# Mutating a minibinder against a conjugal transfer protein

The target is a conjugal transfer protein from Gammaproteobacteria.

Target sequence: MKKSLLFALMVGMLPLTANAASEDECSIWLCLPTGFPSGCEGAKSAFKDRVKHLKSPLPGFIGCATQTNEHASEMTYQEGAAAKMPDGSYIDGTRCNHYWDAPNDKWRWEPHGCIGTYYYIDTYEDGNLYGDRYYYQY

Starting binder sequence: SDEERIRKMKIKLRKMLEYLRRKVEENPDLSEEQKRYFRREIRRLERMWRRYVREDDPRVLRALVRAILQVMRELAQ

Structure prediction before any mutation:
């Protein structure tokens, strides 16, 4: 094993705070499931910044609760896509696709009538759904 | 609307505080002294939550979110 590679890995892991999430980033865990009410502006800005830079939408919960033991609260999340409909509802589990349907000589939107692709986040507390599904676009 | 988001936050924060109380009481690794500490901290959070419910003040919400995160960090250690 090369000394320079080992040294670089140790330096990269020990002195940097790259694995530490900010207070605003950690607040996403509490603010996102309710849609970021007034008082959650820092969390909302941190969320938008993470999405813009193609980071995970929430920081790892361990990074928000330091060195956790096996009895600590376990918060997780799931993501998916959704097709937004004109009435403001969503069809979960699919994108809003627009394509030319050559056999029928027309443009199609699938699901029919959809107006855009959104993404959603569900948050979980010890495996139980914690908050409301949160929809957003990049 | 912000009013609807605030209402949802009130409900979810109450549930989070109930969850934290449960995690404190059910944690086999906490001594009775540690449980007393966390009970006091959770009561402080509950007072802040009641103020938020009463006042809808976003400054109170900001402080409460920060305080909950700190208790969660302490409990995780």
């Amino acid at each position: 094993m090369k000394k320079s590679l080992l040294f670089a890995l140790m330096v990269g892991m020990l002195p940097l705070t790259a694995n530490a999430a900010s207070e605003d980033e950690c607040s996403i865990w509490l603010c996102l499931p309710t849609g970021f009410p007034s008082g959650c502006e820092g969390a909302k800005s941190a969320f938008k910044d993470r999405v813009k830079h193609l980071k995970s939408p929430l920081p790892g919960f361990i990074g928000c609760a330091t060195q956790t033991n096996e009895h600590a609260s376990e918060m997780t999340y799931q993501e998916g896509a959704a097709a937004k409909m004109p009435d403001g509802s969503y069809i979960d589990g699919t994108r809003c696709n627009h394509y030319w349907d050559a056999p029928n000589d027309k443009w199609r939107w699938e699901p029919h009538g959809c107006i855009g692709t959104y993404y959603y986040i569900d948050t979980y507390e010890d495996g139980n759904l914690y908050g409301d599904r949160y929809y957003y676009q990049y | 609307s912000d009013e609807e988001r605030i209402r949802k936050m009130k409900i979810k924060l109450r549930k989070m505080l109930e969850y934290l109380r449960r995690k404190v009481e059910e944690n086999p690794d906490l001594s009775e002294e540690q449980k007393r500490y966390f009970r006091r901290e959770i009561r402080r959070l509950e007072r802040m939550w009641r103020r938020y419910v009463r006042e809808d003040d976003p400054r109170v919400l900001r402080a409460l979110v920060r305080a909950i995160l700190q208790v969660m960090r302490e409990l995780a250690q």

Every structure and every effect on binding described here comes from computation, not from experiment.

## Trial 1

In the binder's helix 1, Asp2 hydrogen-bonds to the side chain and backbone of target Ser38. Is p.Asp2Glu predicted to raise, lower or preserve binding?

Result: It raises predicted binding greatly, and the variant becomes the reference, the best design so far and the basis for further mutation. Glu2 makes the same hydrogen bonds, so the contacts alone do not explain the gain. Its extra methylene may let the carboxylate reach Ser38 with less strain.

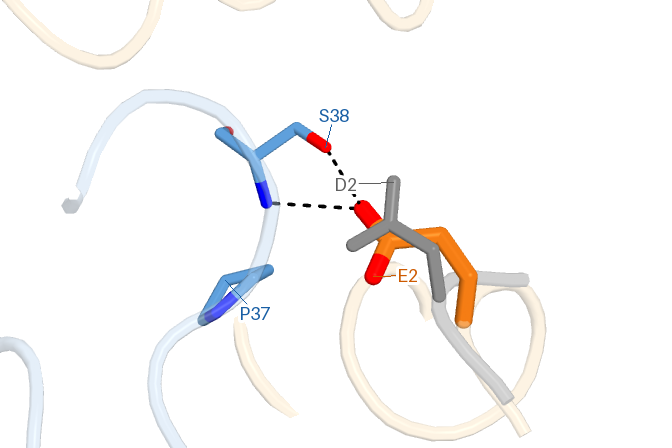
The p.Asp2Glu site, with the old side chain in gray, the new one in orange, and target Pro37 and Ser38 in blue. Only one of the repeated predictions is pictured each time, with dashes for its possible hydrogen bonds; the discussion ignores those that don't recur across predictions.

## Trial 2

Say we introduce p.Lys23Ala, removing a helix 1 lysine that rests against target Ser73 and forms a salt bridge with target Asp126. Is the prediction a gain, a loss or no real change in binding?

Result: A predicted loss, so Lys23 stays. Ala23 only grazes target Asn69, and binder Lys12 loses its hydrogen bond to the backbone of target Tyr130. The missing charge pair is a plausible cause.

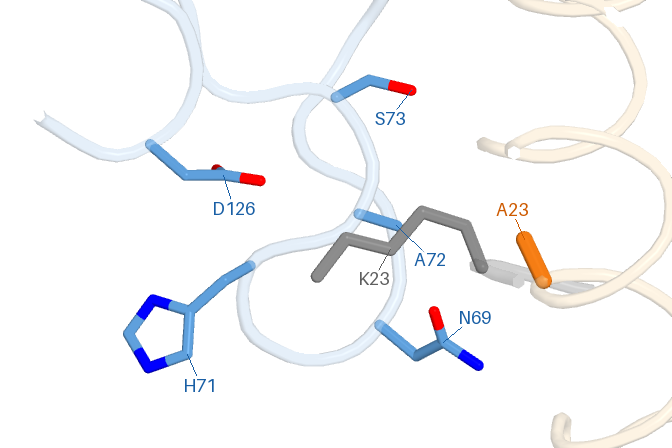
The p.Lys23Ala site with target Asn69, His71, Ser73 and Asp126.

## Trial 3

Binder Ile6, in helix 1, has only glancing contact with target Pro37. Does p.Ile6Met make the binder less effective in the model?

Result: No, predicted binding is about equal, and the reference is unchanged. Met6 brushes the same proline just as lightly, which suggests that neither side chain contributes much.

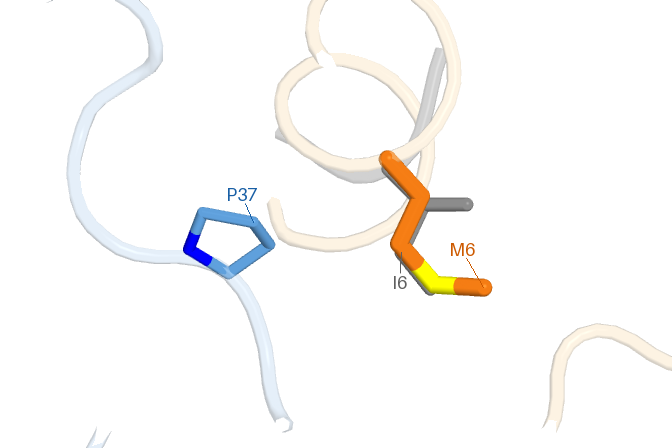
The p.Ile6Met site beside target Pro37.

## Trial 4

Met9, in the binder's helix 1, nestles against target Cys31, Thr34 and Pro37. What is the likely effect of p.Met9Trp?

Result: A large loss in predicted binding, so Met9 stays. The variant cannot be placed reliably on the target, leaving its contacts unknown. A rigid indole may be too bulky for a spot that accommodates flexible methionine.

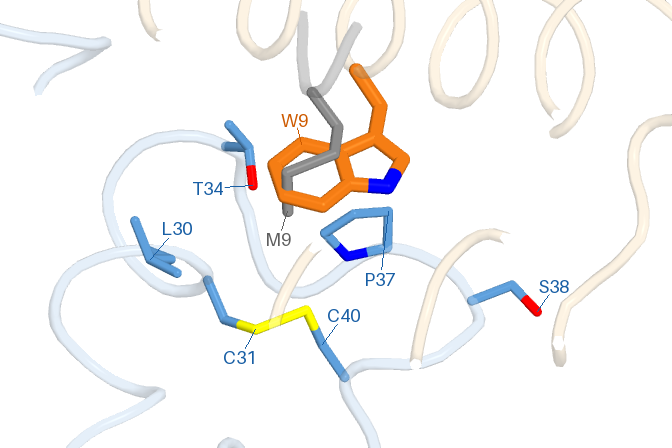
The p.Met9Trp site among target Leu30, Cys31, Thr34 and Pro37.

## Trial 5

The mutation p.Met9Gln puts an amide where the binder's methionine meets target Cys31, Thr34 and Pro37. Would you expect the variant to bind less or more avidly than the reference?

Result: Far less avidly, by prediction, and it is set aside. No dependable bound arrangement emerges. Glutamine is close to methionine in size, so the likely trouble is burying a polar group against a largely nonpolar patch.

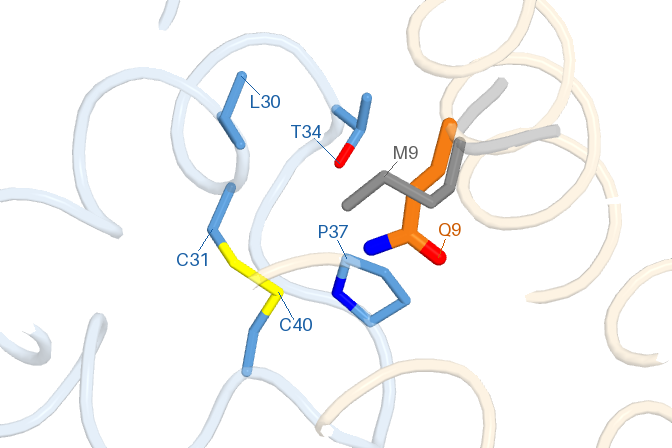
The p.Met9Gln variant overlaid on the reference pose, with target Cys31, Thr34 and Pro37.

## Trial 6

Binder Lys12, in helix 1, lies against target Thr34 and Tyr130. Its backbone hydrogen-bonds to Tyr130, and its side chain to that residue's backbone. Indicate whether p.Lys12Phe raises, lowers or preserves computed binding.

Result: It roughly preserves computed binding, and the reference stands. Phe12 lacks those hydrogen bonds but touches target Leu30, Pro33, Thr34 and Tyr130. Broader nonpolar contact may offset the polar interactions given up.

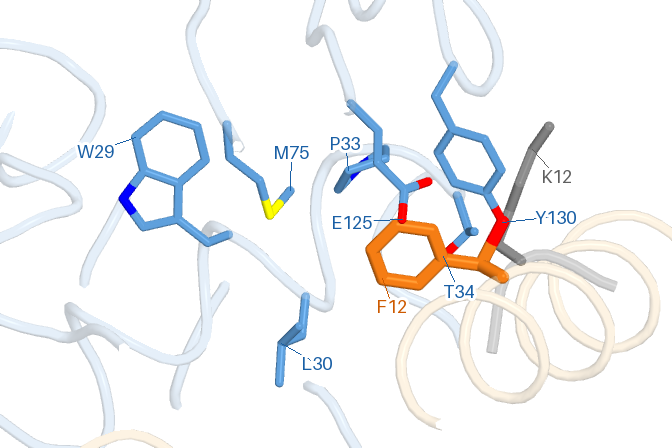
The p.Lys12Phe site with target Leu30, Pro33, Thr34 and Tyr130.

## Trial 7

Suppose we make p.Leu69Ser in helix 3, where the binder's leucine sits against target Cys26, Ser27 and Leu30. Gain, loss or no real change in modelled binding?

Result: A large modelled loss, so Leu69 is retained. The prediction does not settle on a trustworthy complex. Small, polar serine probably cannot replace the hydrophobic cover that leucine gives this target helix.

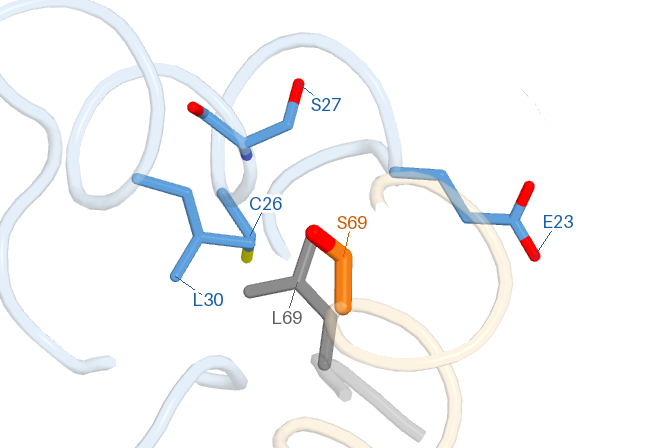
The p.Leu69Ser site facing target Glu23, Cys26, Ser27 and Leu30.

## Trial 8

Arg66, in the binder's helix 3, forms a salt bridge with target Glu23. Is p.Arg66Asn predicted to render the binder less effective?

Result: No, it is predicted to be about as effective, and the reference keeps Arg66. Asn66 still touches Glu23 and adds a hydrogen bond to target Ser27, which may compensate for the lost salt bridge.

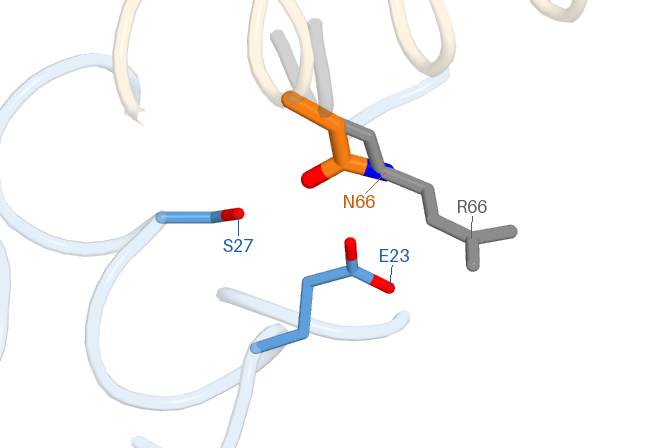
The p.Arg66Asn site with target Glu23 and Ser27.

## Trial 9

In the reference, Arg62 of helix 3 only skims target Gly39. What is the likely effect of p.Arg62Leu?

Result: No real change in expected binding, and the mutation is not kept. Leu62 makes similarly faint contact with Gly39. Exchanging a charged side chain for a nonpolar one probably matters little because the position is peripheral.

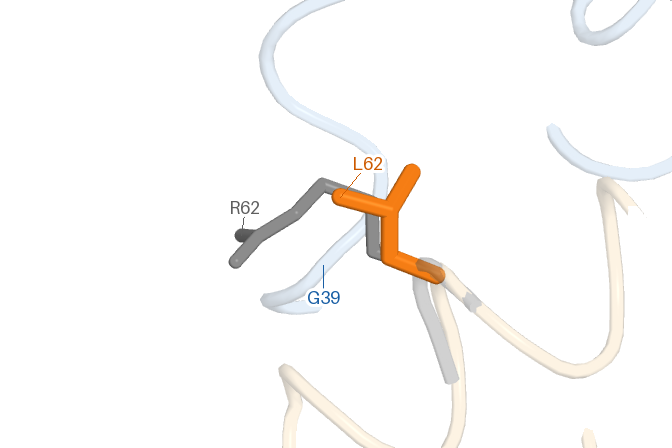
The p.Arg62Leu site near target Gly39.

## Trial 10

Binder Glu2 hydrogen-bonds to the backbone and side chain of target Ser38, and p.Glu2Lys reverses its charge. Is the variant predicted to bind less or more avidly than the reference?

Result: Far less avidly in the model, so Glu2 stays. The variant's placement is too uncertain to assign contacts. Lysine's ammonium group cannot accept hydrogen bonds as a carboxylate does, which probably undoes the attachment at Ser38.

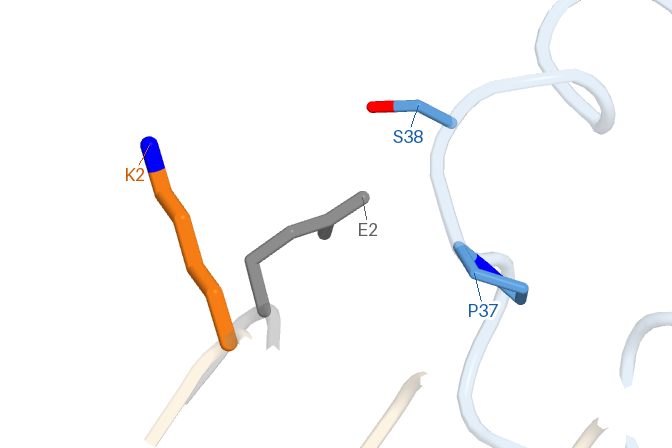
The p.Glu2Lys variant overlaid on the reference pose, with target Pro37 and Ser38.

## Trial 11

With p.Glu2Gln, the binder carboxylate that engages target Ser38 becomes an amide of similar length. Does this raise, lower or preserve predicted binding?

Result: It lowers predicted binding sharply and is dropped. Gln2 touches target Pro37 and Ser38 and keeps the hydrogen bond to the serine's backbone, but loses the one to its side chain. Taken with aspartate and lysine, this suggests that the position needs both glutamate's reach and its carboxylate.

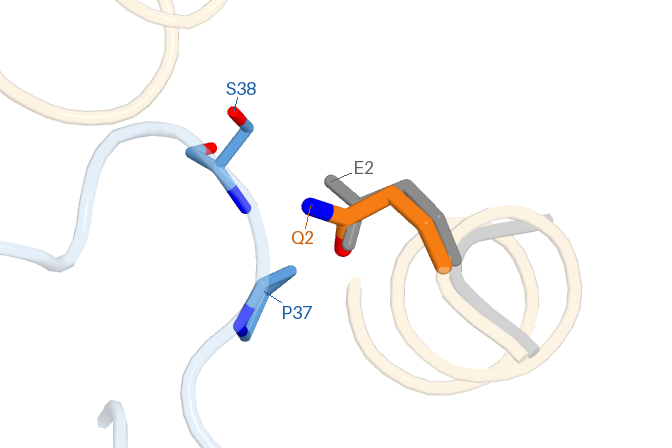
The p.Glu2Gln site beside target Pro37 and Ser38.

## Trial 12

Say we build p.Val65Arg into helix 3, replacing a valine that presses against target Ser27 and Leu30. Should we expect a gain, a loss or no real change in binding?

Result: A large predicted loss, and Val65 remains. The model finds no convincing way to seat the variant. Long, charged arginine probably fits poorly where compact valine meets the target's leucine.

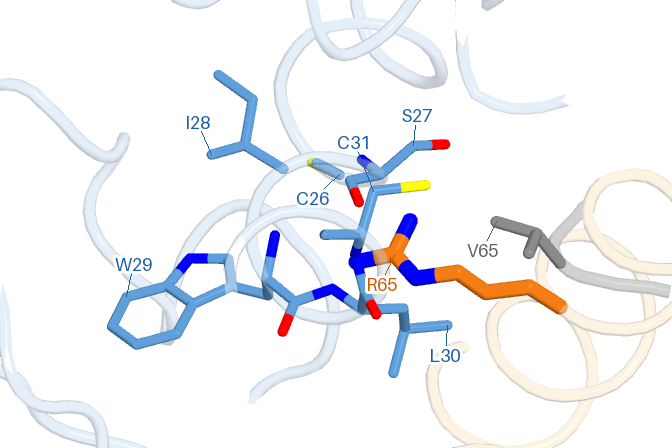
The p.Val65Arg variant overlaid on the reference pose, with target Cys26 through Cys31.

## Trial 13

Binder Lys12 contacts target Thr34 and Tyr130, hydrogen-bonding to the latter through both backbone and side chain. Does p.Lys12Asn make the binder less effective in the model?

Result: No, it is predicted to be more effective, and this variant becomes the reference. Asn12 still touches both residues and keeps the hydrogen bond from its own backbone, though the bond to Tyr130's backbone goes. Binder Tyr19 gains contact and a hydrogen bond with target Asp126. The shorter side chain may let helix 1 settle better against this target loop.

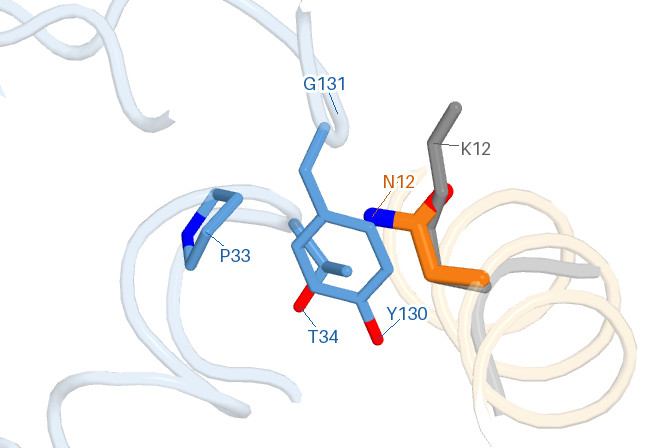
The p.Lys12Asn site with target Pro33, Thr34, Tyr130 and Gly131.

## Trial 14

The mutation p.Met9Phe places an aromatic ring where binder Met9 touches target Cys31, Thr34 and Pro37. What is its likely effect?

Result: A large loss in computed binding, and the reference stands. The bound structure is too doubtful to interpret. With tryptophan and glutamine also disfavored, the site appears to need a side chain that is slender and flexible as well as nonpolar.

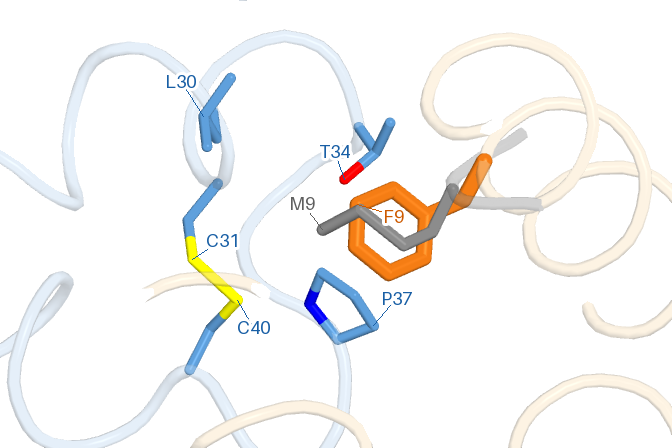
The p.Met9Phe site among target Leu30, Cys31, Thr34 and Pro37.

## Trial 15

Met16, in the binder's helix 1, touches target Leu30, Met75, Glu125 and Tyr130. Would you expect the p.Met16Trp variant to bind less or more avidly than the reference?

Result: Less avidly, by prediction, so it is not adopted. Trp16 lies against target Trp29, Leu30 and Phe61 and hydrogen-bonds to Tyr130. Binder Asn12 gains hydrogen bonds to Tyr130 and the Leu30 backbone, and binder Lys15 now meets Tyr130. However, binder Tyr19 loses its hold on target Glu125 and Asp126. The bulky ring may shift the helix, costing more than the new contacts return.

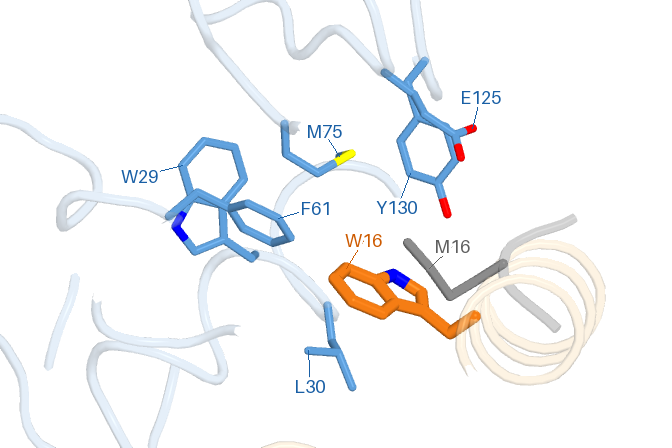
The p.Met16Trp site with target Trp29, Leu30, Phe61, Glu125 and Tyr130.

## Trial 16

Binder Ala76, near the end of helix 3, rests on target Thr66. Indicate whether p.Ala76Pro raises, lowers or preserves modelled binding.

Result: It roughly preserves modelled binding and is not carried forward. Pro76 only brushes target Thr66 and Thr68, binder Gln77 picks up contact with Thr68, and binder Tyr19 loses its interactions with target Asp126. Proline may be tolerated because so little helix remains to disrupt.

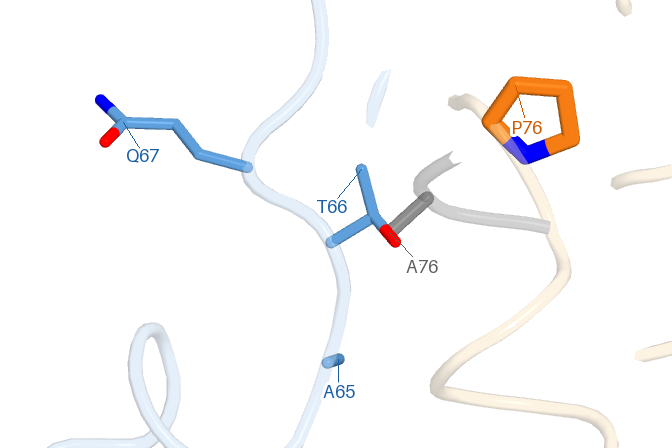
The p.Ala76Pro site near target Ala65, Thr66 and Gln67.

## Trial 17

Suppose we make p.Asn27Ser in the binder loop after helix 1, where the asparagine touches target His71. Gain, loss or no real change in predicted binding?

Result: No real change is predicted, and Asn27 stays. Ser27 has no persistent contact with the target, suggesting that the contact with His71 is worth little.

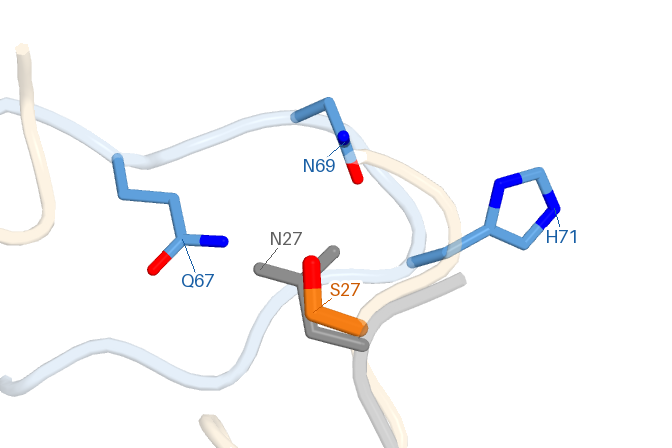
The p.Asn27Ser site with target Gln67, Asn69 and His71.

## Trial 18

The mutation p.Ala76Met lengthens the small binder side chain that meets target Thr66. Is it predicted to render the binder less effective?

Result: Yes, predicted binding is weaker, so Ala76 is kept. Met76 lies against target Phe61 and Ala65 instead, contacts that do not by themselves explain the loss. Since compact proline is tolerated, a long side chain may crowd this part of the target.

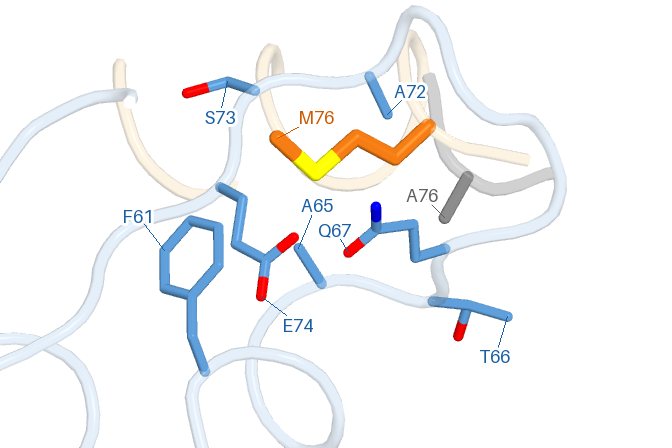
The p.Ala76Met site with target Phe61, Ala65 and Thr66.

## Trial 19

Binder Met16 sits among target Leu30, Met75, Glu125 and Tyr130. What is the likely effect of p.Met16Lys?

Result: A gain in predicted binding, and the variant becomes the reference. Lys16 gives up contact with Leu30 and Met75 but stays against Tyr130 and forms a salt bridge with Glu125. Lysine probably suits the site by supplying a complementary charge on a flexible chain, without tryptophan's bulk.

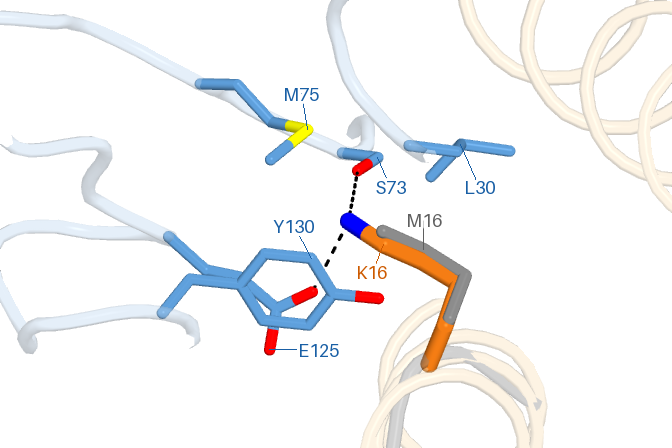
The p.Met16Lys site with target Leu30, Met75, Glu125 and Tyr130.

## The final design and what the predictions favor

The best design overall is p.Asp2Glu + p.Lys12Asn + p.Met16Lys, predicted to bind far better than the starting binder.

Final sequence: SEEERIRKMKINLRKKLEYLRRKVEENPDLSEEQKRYFRREIRRLERMWRRYVREDDPRVLRALVRAILQVMRELAQ

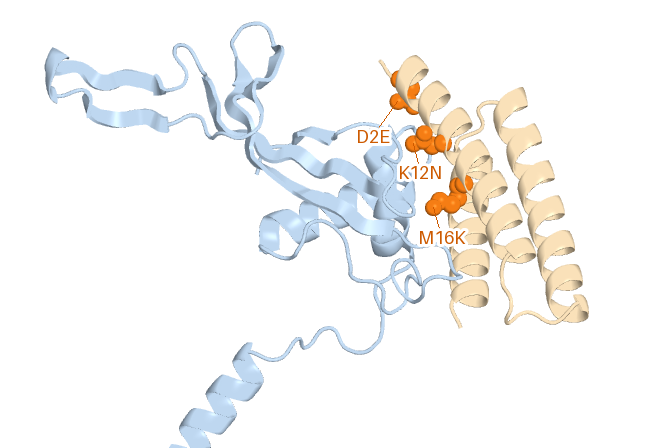
The final complex, with the target pale blue, the binder pale orange and the side chains of p.Asp2Glu + p.Lys12Asn + p.Met16Lys as orange spheres.

The predictions favor a closely fitted nonpolar center. Binder Met9 covers target Cys31, Thr34 and Pro37, while binder Val65 and Leu69 meet the target helix around Ser27 and Leu30. Every replacement tried at these positions causes a large predicted loss.

Around that center, they favor specific polar side chains on helix 1: Glu2 for target Ser38, Asn12 beside target Thr34 and Tyr130, and Lys16 and Lys23 for target Glu125 and Asp126. The final model also pairs binder Lys8 with target Asp132, binder Tyr19 with target Asp126, and binder Arg73 with target Glu23, although no trial mutates these residues.

Binder positions 6, 27, 62 and 66 tolerate the substitution tried at each, without benefit. The predictions argue against aromatic or polar residues at 9, arginine at 65, serine at 69, tryptophan at 16, methionine at 76, removing the lysine at 23, and shortening, neutralizing or reversing the charge of the glutamate at 2.